The target was a DNA-binding transcriptional regulator of the MarR family from Paenibacillus, possibly just one domain of it. The site was a helical surface that mixes greasy side chains with charged and polar ones.

Target sequence: MHSSEFAKLWARLTKDYKAHMDQALAPALTEAQLTVLELLSEQPRMKPSEFIPYLSTTPAAITMLLDRMEKNELILRSRDDRDRRIVWVTLTERGKQEALRGMIIREDFISGTLGKISSHNQQLLVYLLTKITSQSSPTKQTS

Starting design, a 76-residue minibinder: SIKEELEKLAKELIEMLKEAVRTGGKGVPDEDIRKNPKKYLEMAELALEMFRDKDMTEKQIRLVIRMVKRKLEGIN

A model of the two together, with the target as the first chain:
Amino acid sequence: MHSSEFAKLWARLTKDYKAHMDQALAPALTEAQLTVLELLSEQPRMKPSEFIPYLSTTPAAITMLLDRMEKNELILRSRDDRDRRIVWVTLTERGKQEALRGMIIREDFISGTLGKISSHNQQLLVYLLTKITSQSSPTKQTS
Amino acid sequence: SIKEELEKLAKELIEMLKEAVRTGGKGVPDEDIRKNPKKYLEMAELALEMFRDKDMTEKQIRLVIRMVKRKLEGIN
């Protein structure tokens, strides 16, 4: 019944979010680069192949992305001492700073967007989105 | 001053996060902080450093403080 309206609103919201992130991160970062930085903020090191599922991309595209990030001093790559085929990706201090700045930019958009509705409705919205994304099964469904 | 107030708030947040690291996240409402409290401590320390170096605005460090404090306390 409401699928068309939901699709239009979802497309608008995600387009507005992407535009905000692209504009606010430029020229220092792209959103793909921020994704890499955030993942490395959660883990001390990662292999290039481990980024693929998060970026929905190819190994060649990951290599090009990481080349540019290393040139901009956001990451370091090093070979494993025991297996020279393994390359480890880690954050630099500049990379940590840019990761934090990017997360703040995201929080600014999200909190500004949600701030247009009451705290009660924010909680309701999150609850309803949780239900439809199926990340967990709520014990009680409200109408 | 506002700068001194924000530095004080950030330092208080850092002390709460140091306790979370010491206890391994015990009693912290937020799952992400419980799993990796050191990440959030390092984030808060970096934010304070960047703010003192004028690499982060008052609005930005206030957002960091609010975001992490909500996770530590479960509300507000």

Every structure and outcome described here was computed, and none was measured.

The binder met the target with its third and fourth helices and the loop between them. Its Met43, Leu46, Met56, Gln60 and Val64 gathered around the target's Leu100 and Ile104, while its Lys39 and Lys59 formed salt bridges with the target's Glu42 and Asp108. Each round altered the working design, the best one so far, and was compared with it.

Round 1 tried M43N, and computed binding went down sharply. The binder's Met43, on helix 3, had rested against the target's Leu100, and with asparagine there the complex could no longer be placed reliably. A short, polar amide is probably a poor partner for leucine. Met43 stayed.

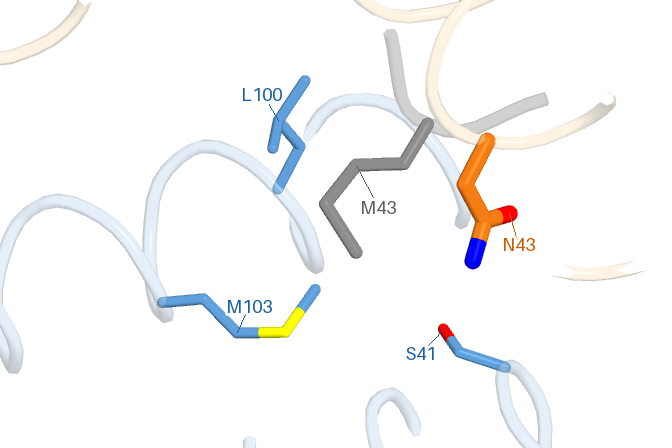
M43N laid onto the earlier design's pose near the target's Ser41, Leu100 and Met103, with the old side chain gray, the new one orange and target residues blue. Dashes in these pictures mark polar contacts in a single prediction; the text counts only contacts that most of the models share.

In round 2, A47F was expected to hurt binding and was dropped. The binder's Ala47, one helical turn along, had only grazed the target's Leu100, and the phenylalanine variant had no dependable docking position. The space there may be too tight for a ring.

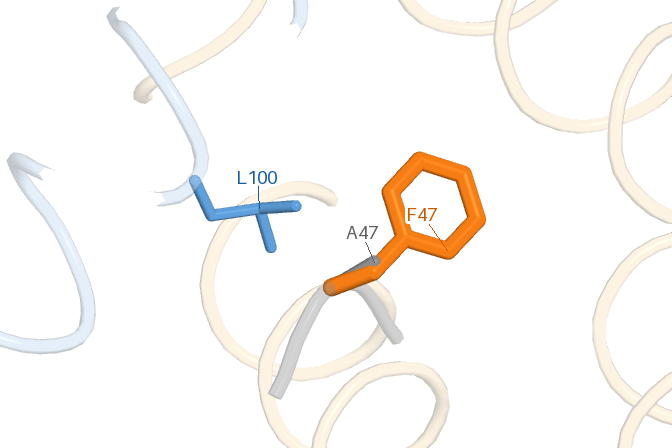
A47F beside the target's Leu100.

Round 3 combined M43Y and D53E, with little change in computed binding. The binder's Tyr43 kept the contact with the target's Leu100 and also reached Met103, while position 53 stayed clear of the target as either acid. Set beside round 1, this suggested that position 43 needs a sizable nonpolar surface, which a ring can also supply. Neither mutation was kept.

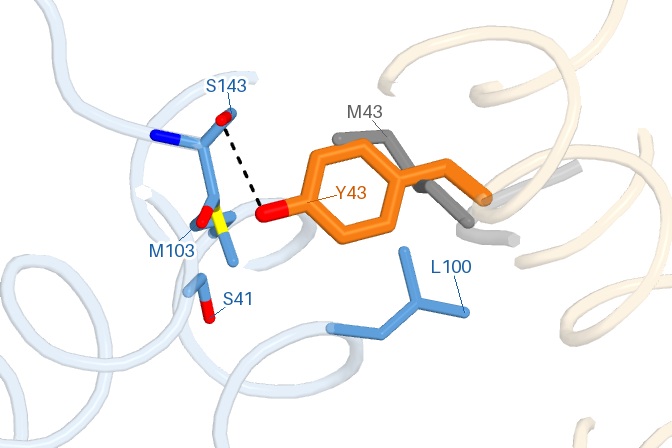
M43Y with the target's Ser41, Leu100 and Met103.

L46I, in round 4, was predicted to bind about as well as the working design. Like leucine, isoleucine at this helix 3 position lay against the target's Lys96, Gln97 and Leu100, so the two hydrophobic shapes seemed interchangeable. A new salt bridge from the binder's Glu42 to the target's Lys96 brought no net gain, and Leu46 remained.

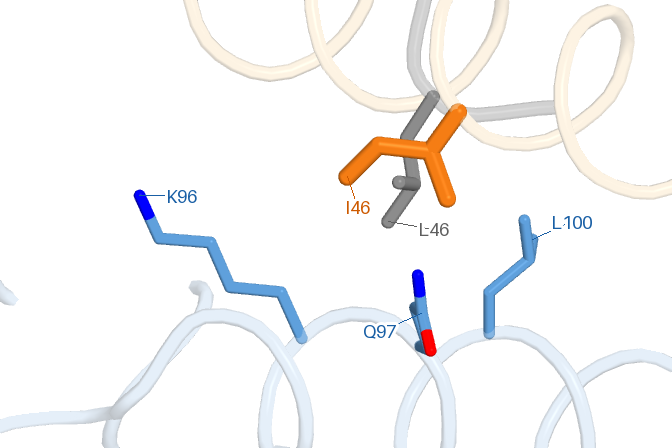
L46I among the target's Lys96, Gln97 and Leu100.

Round 5 introduced L63G, which was predicted to bind far worse. The binder's Leu63, on helix 4, had leaned on the target's Asp108, and without it no trustworthy complex emerged. Glycine removes the side chain and also tends to destabilize helices, so either effect could have been responsible. The mutation was discarded.

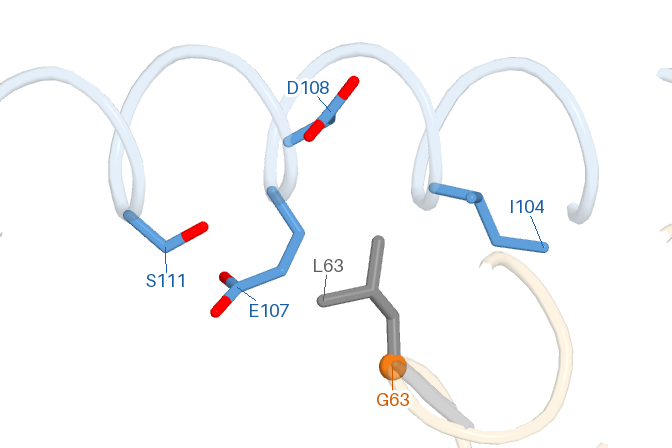
L63G laid onto the earlier design's pose, facing the target's Ile104, Glu107, Asp108 and Ser111.

With R66K in round 6, computed binding held about level. The binder's Arg66, on helix 4, had just brushed the target's Ser111, and lysine made no lasting contact. The binder's Lys39 also lost its close fit against the target's Glu42. Neither loss appeared to matter much, and Arg66 stayed.

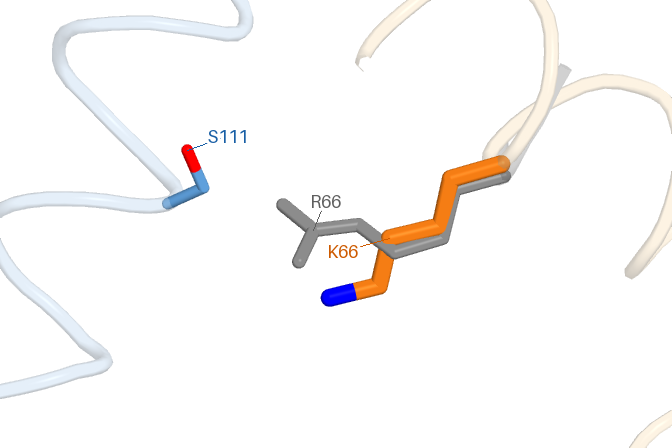
R66K near the target's Ser111.

Round 7 paired L63I with M67F, and computed binding went up greatly. Where the binder's Leu63 had met the target's Asp108, Ile63 lay against Ile104, Glu107 and Asp108. A turn further along helix 4, Met67 had scarcely reached the target's Glu107, whereas Phe67 settled against both Met103 and Glu107.

The pair probably buried more nonpolar surface, including the carbon stems of the acidic side chains. Since the mutations arrived together, neither could be credited alone. Both entered the working design.

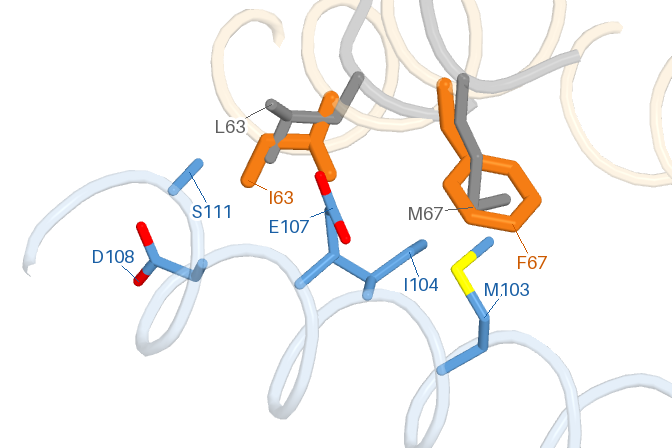
L63I and M67F with the target's Met103, Ile104, Glu107 and Asp108.

L46D followed in round 8 and was expected to hurt badly. The binder's Leu46 had nestled among the target's Lys96, Gln97 and Leu100, but aspartate kept only a faint touch on Leu100, and the binder shifted. In its loop, Asp55 lost a backbone hydrogen bond to the target's Arg101, and Met56 left Leu100 and Ile104.

The binder's Arg66 and Arg70 gained salt bridges to the target's Asp108, and its Phe67 reached Ile104, but these did not compensate. A short, charged group is costly to bury, which likely explains why aspartate failed where isoleucine was tolerated. Leu46 was retained.

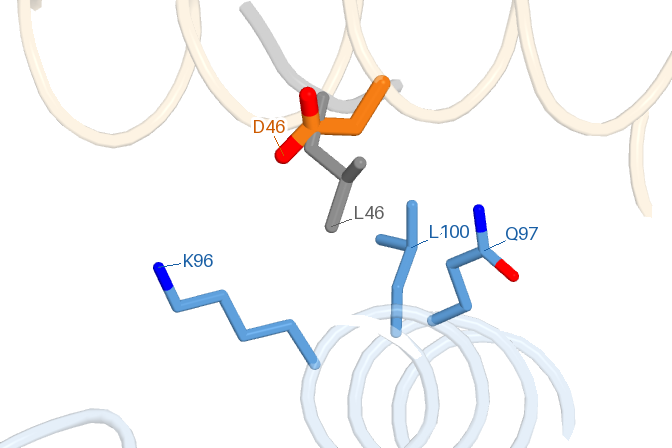
L46D among the target's Lys96, Gln97 and Leu100.

Round 9 tested E49R, which was predicted to bind better. The binder's Glu49, on helix 3, had made no stable contact, whereas arginine formed a salt bridge with the target's Glu93. A long, positive side chain evidently suited this acidic edge of the site, and the swap may also have relieved repulsion between like charges. Arg49 joined Ile63 and Phe67 in the working design.

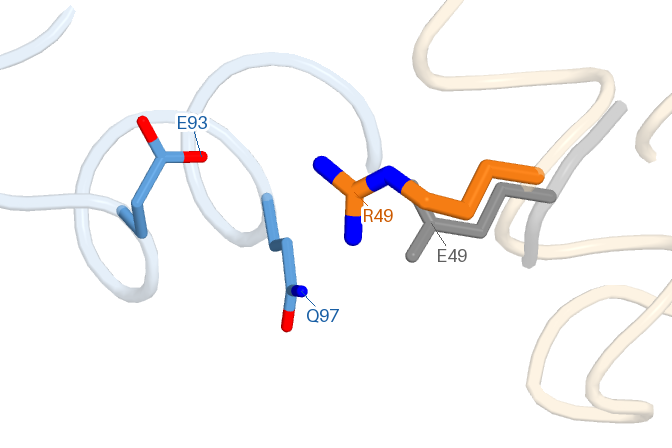
E49R with the target's Glu93 and Gln97.

In round 10, K11E and D55K together left computed binding essentially unchanged. The binder's position 11, on helix 1, did not engage the target before or after. In the loop, Lys55 lost the backbone hydrogen bond to the target's Arg101 and only skimmed Gln97, and the binder's Met50 also parted from Arg101. The pair was not carried forward.

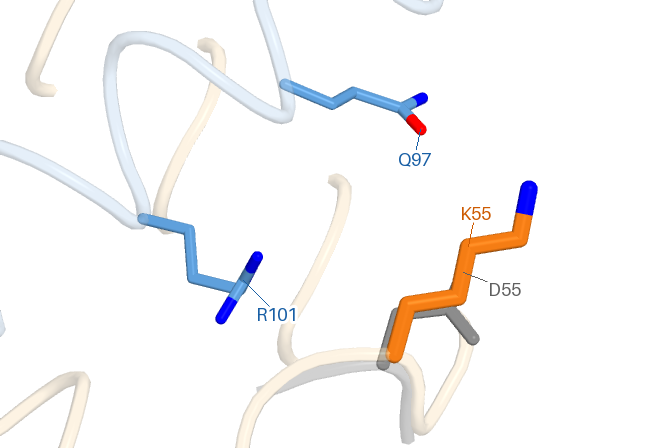
D55K near the target's Gln97 and Arg101.

Round 11 brought A47L and R66W, and the variant was predicted to bind much worse. In the working design, the binder's Ala47 lightly touched the target's Leu100, and its Arg66 by now hydrogen-bonded to Ser111. The variant could not be docked with any certainty. Crowding at position 47 would fit round 2, but the bulky tryptophan could also have been to blame. Both were dropped.

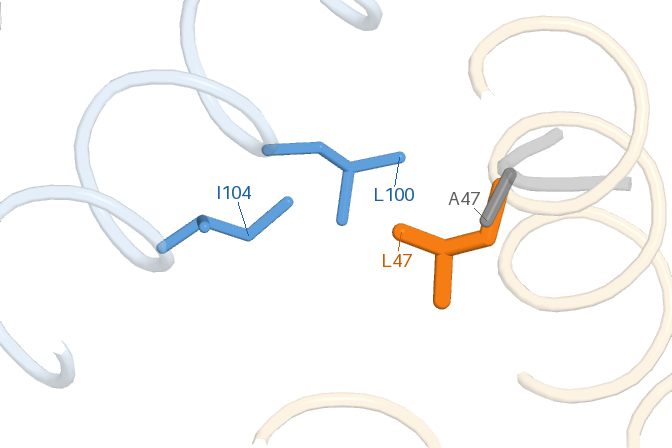
A47L beside the target's Leu100 and Ile104.

D53E and K69L, in round 12, were expected neither to help nor to hurt. The binder's positions 53 and 69, on helices 3 and 4, had no persistent target contact with either the old or the new side chains, which probably explains the indifference. The working design stood.

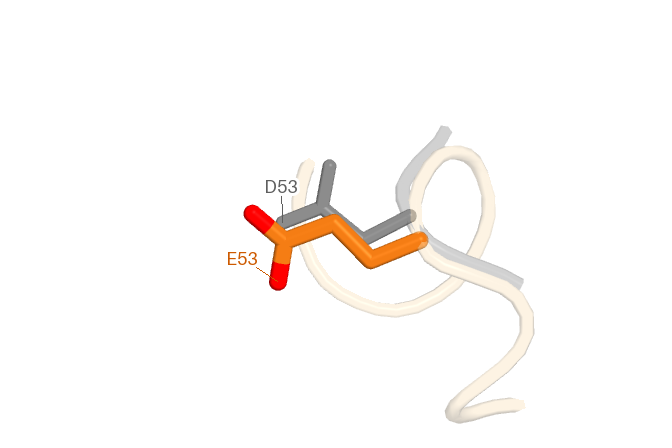
D53E, with no target residue close enough to be drawn.

Round 13 took D55K alone, and computed binding barely moved. The binder's Lys55 found no steady partner, and both the backbone hydrogen bond and Met50's contact with the target's Arg101 were again lost. These contacts seemed dispensable, even with the charge at position 55 reversed. Asp55 was left in place.

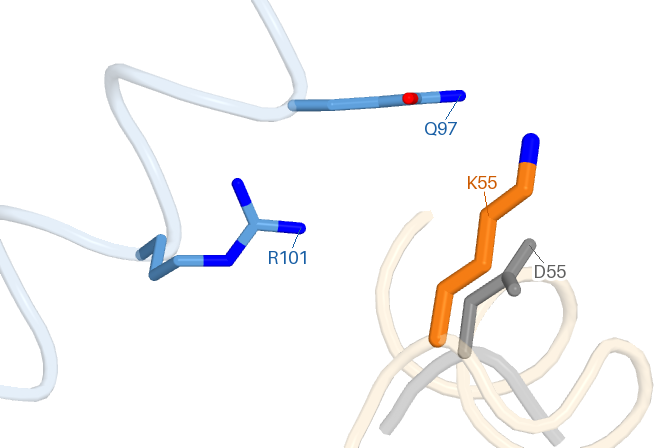
D55K with the target's Gln97 and Arg101.

For D55E with R70M in round 14, predicted binding was again much the same. The binder's Glu55 kept the negative charge but merely grazed the target's Gln97, and the same links to Arg101 disappeared. Position 70, on helix 4, stayed off the target as arginine or methionine. Aspartate may favor a particular loop shape, but little seemed to depend on it. Neither mutation was adopted.

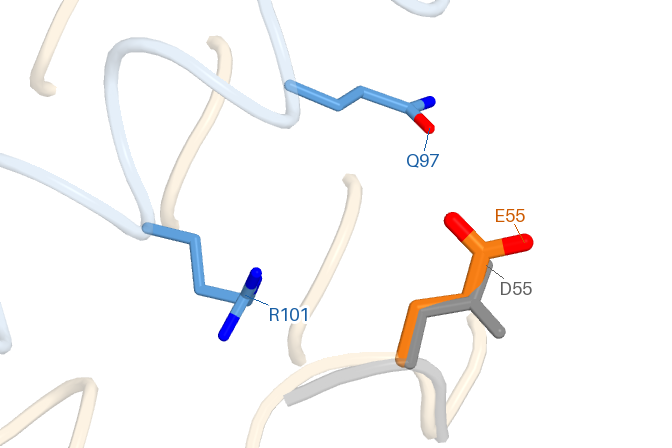
D55E near the target's Gln97 and Arg101.

Round 15 made F67R, and computed binding fell steeply. The binder's Phe67 had covered the target's Met103 and Glu107. Arginine still touched Met103 and formed a salt bridge with Glu107, while the binder's Met50 lost its contact with Arg101. That loss had been tolerated before, so the likelier cause was that a flexible, charged chain could not replace a flat hydrophobic ring. Phe67 stayed.

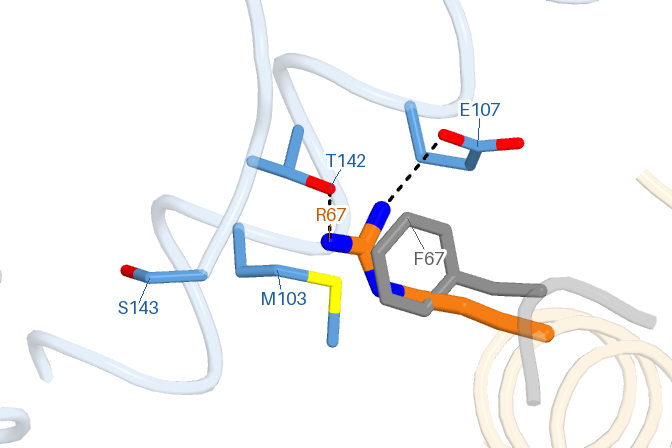
F67R with the target's Met103 and Glu107.

D32N, in round 16, made no real difference to computed binding. The binder's position 32, on helix 2, had no regular contact with the target as either acid or amide, so its charge probably mattered little. It was not kept.

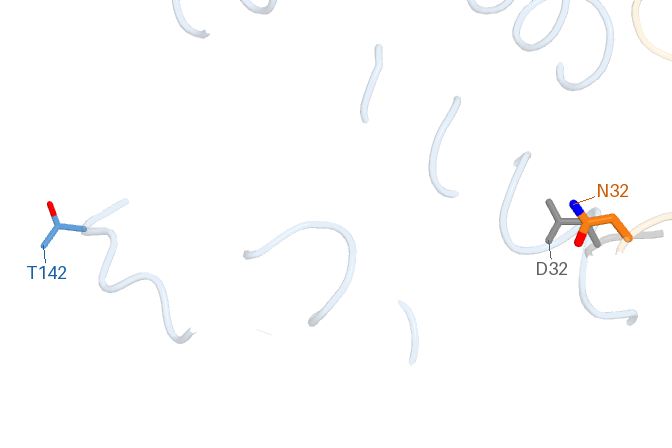
D32N with the target's Thr142.

The best design overall was the one from round 9, carrying E49R, L63I and M67F. It was predicted to bind far better than the starting design, and its interface was modelled with confidence.

Final design: SIKEELEKLAKELIEMLKEAVRTGGKGVPDEDIRKNPKKYLEMAELALRMFRDKDMTEKQIRIVIRFVKRKLEGIN

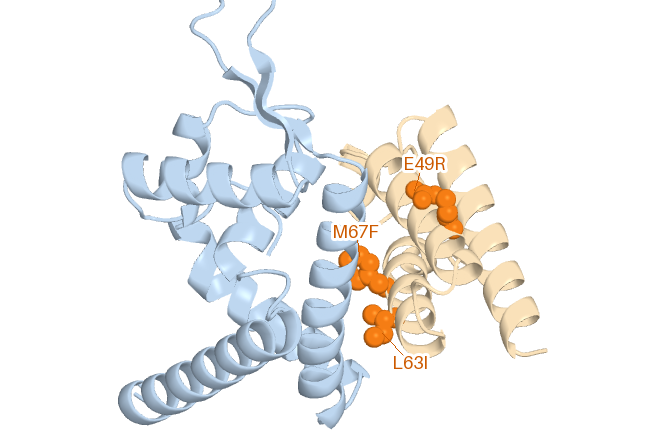
The whole final complex, with the target pale blue, the binder pale orange and the side chains that differ from the start as orange spheres.

For this target, the predictions favored broad hydrophobic cover of its Leu100, Met103 and Ile104. On the binder, that meant a large, mostly nonpolar side chain at 43, leucine or isoleucine at 46, and isoleucine at 63 together with phenylalanine at 67. The binder's Met56, Gln60 and Val64 completed the cover, though they were never varied. Around this core, the models favored arginine at binder position 49 to meet the target's Glu93, and retained the untested salt bridges from the binder's Lys39 and Lys59 to the target's Glu42 and Asp108.

The predictions argued against a short polar residue at binder position 43, an acid at 46, glycine at 63 and probably anything bulky at 47, and they left tryptophan at 66 under suspicion. Binder positions 11, 32, 53, 55, 69 and 70 tolerated the changes tried. A new salt bridge was expected to help at the edge of the site, but not when it came at the price of hydrophobic packing, as with arginine at 67.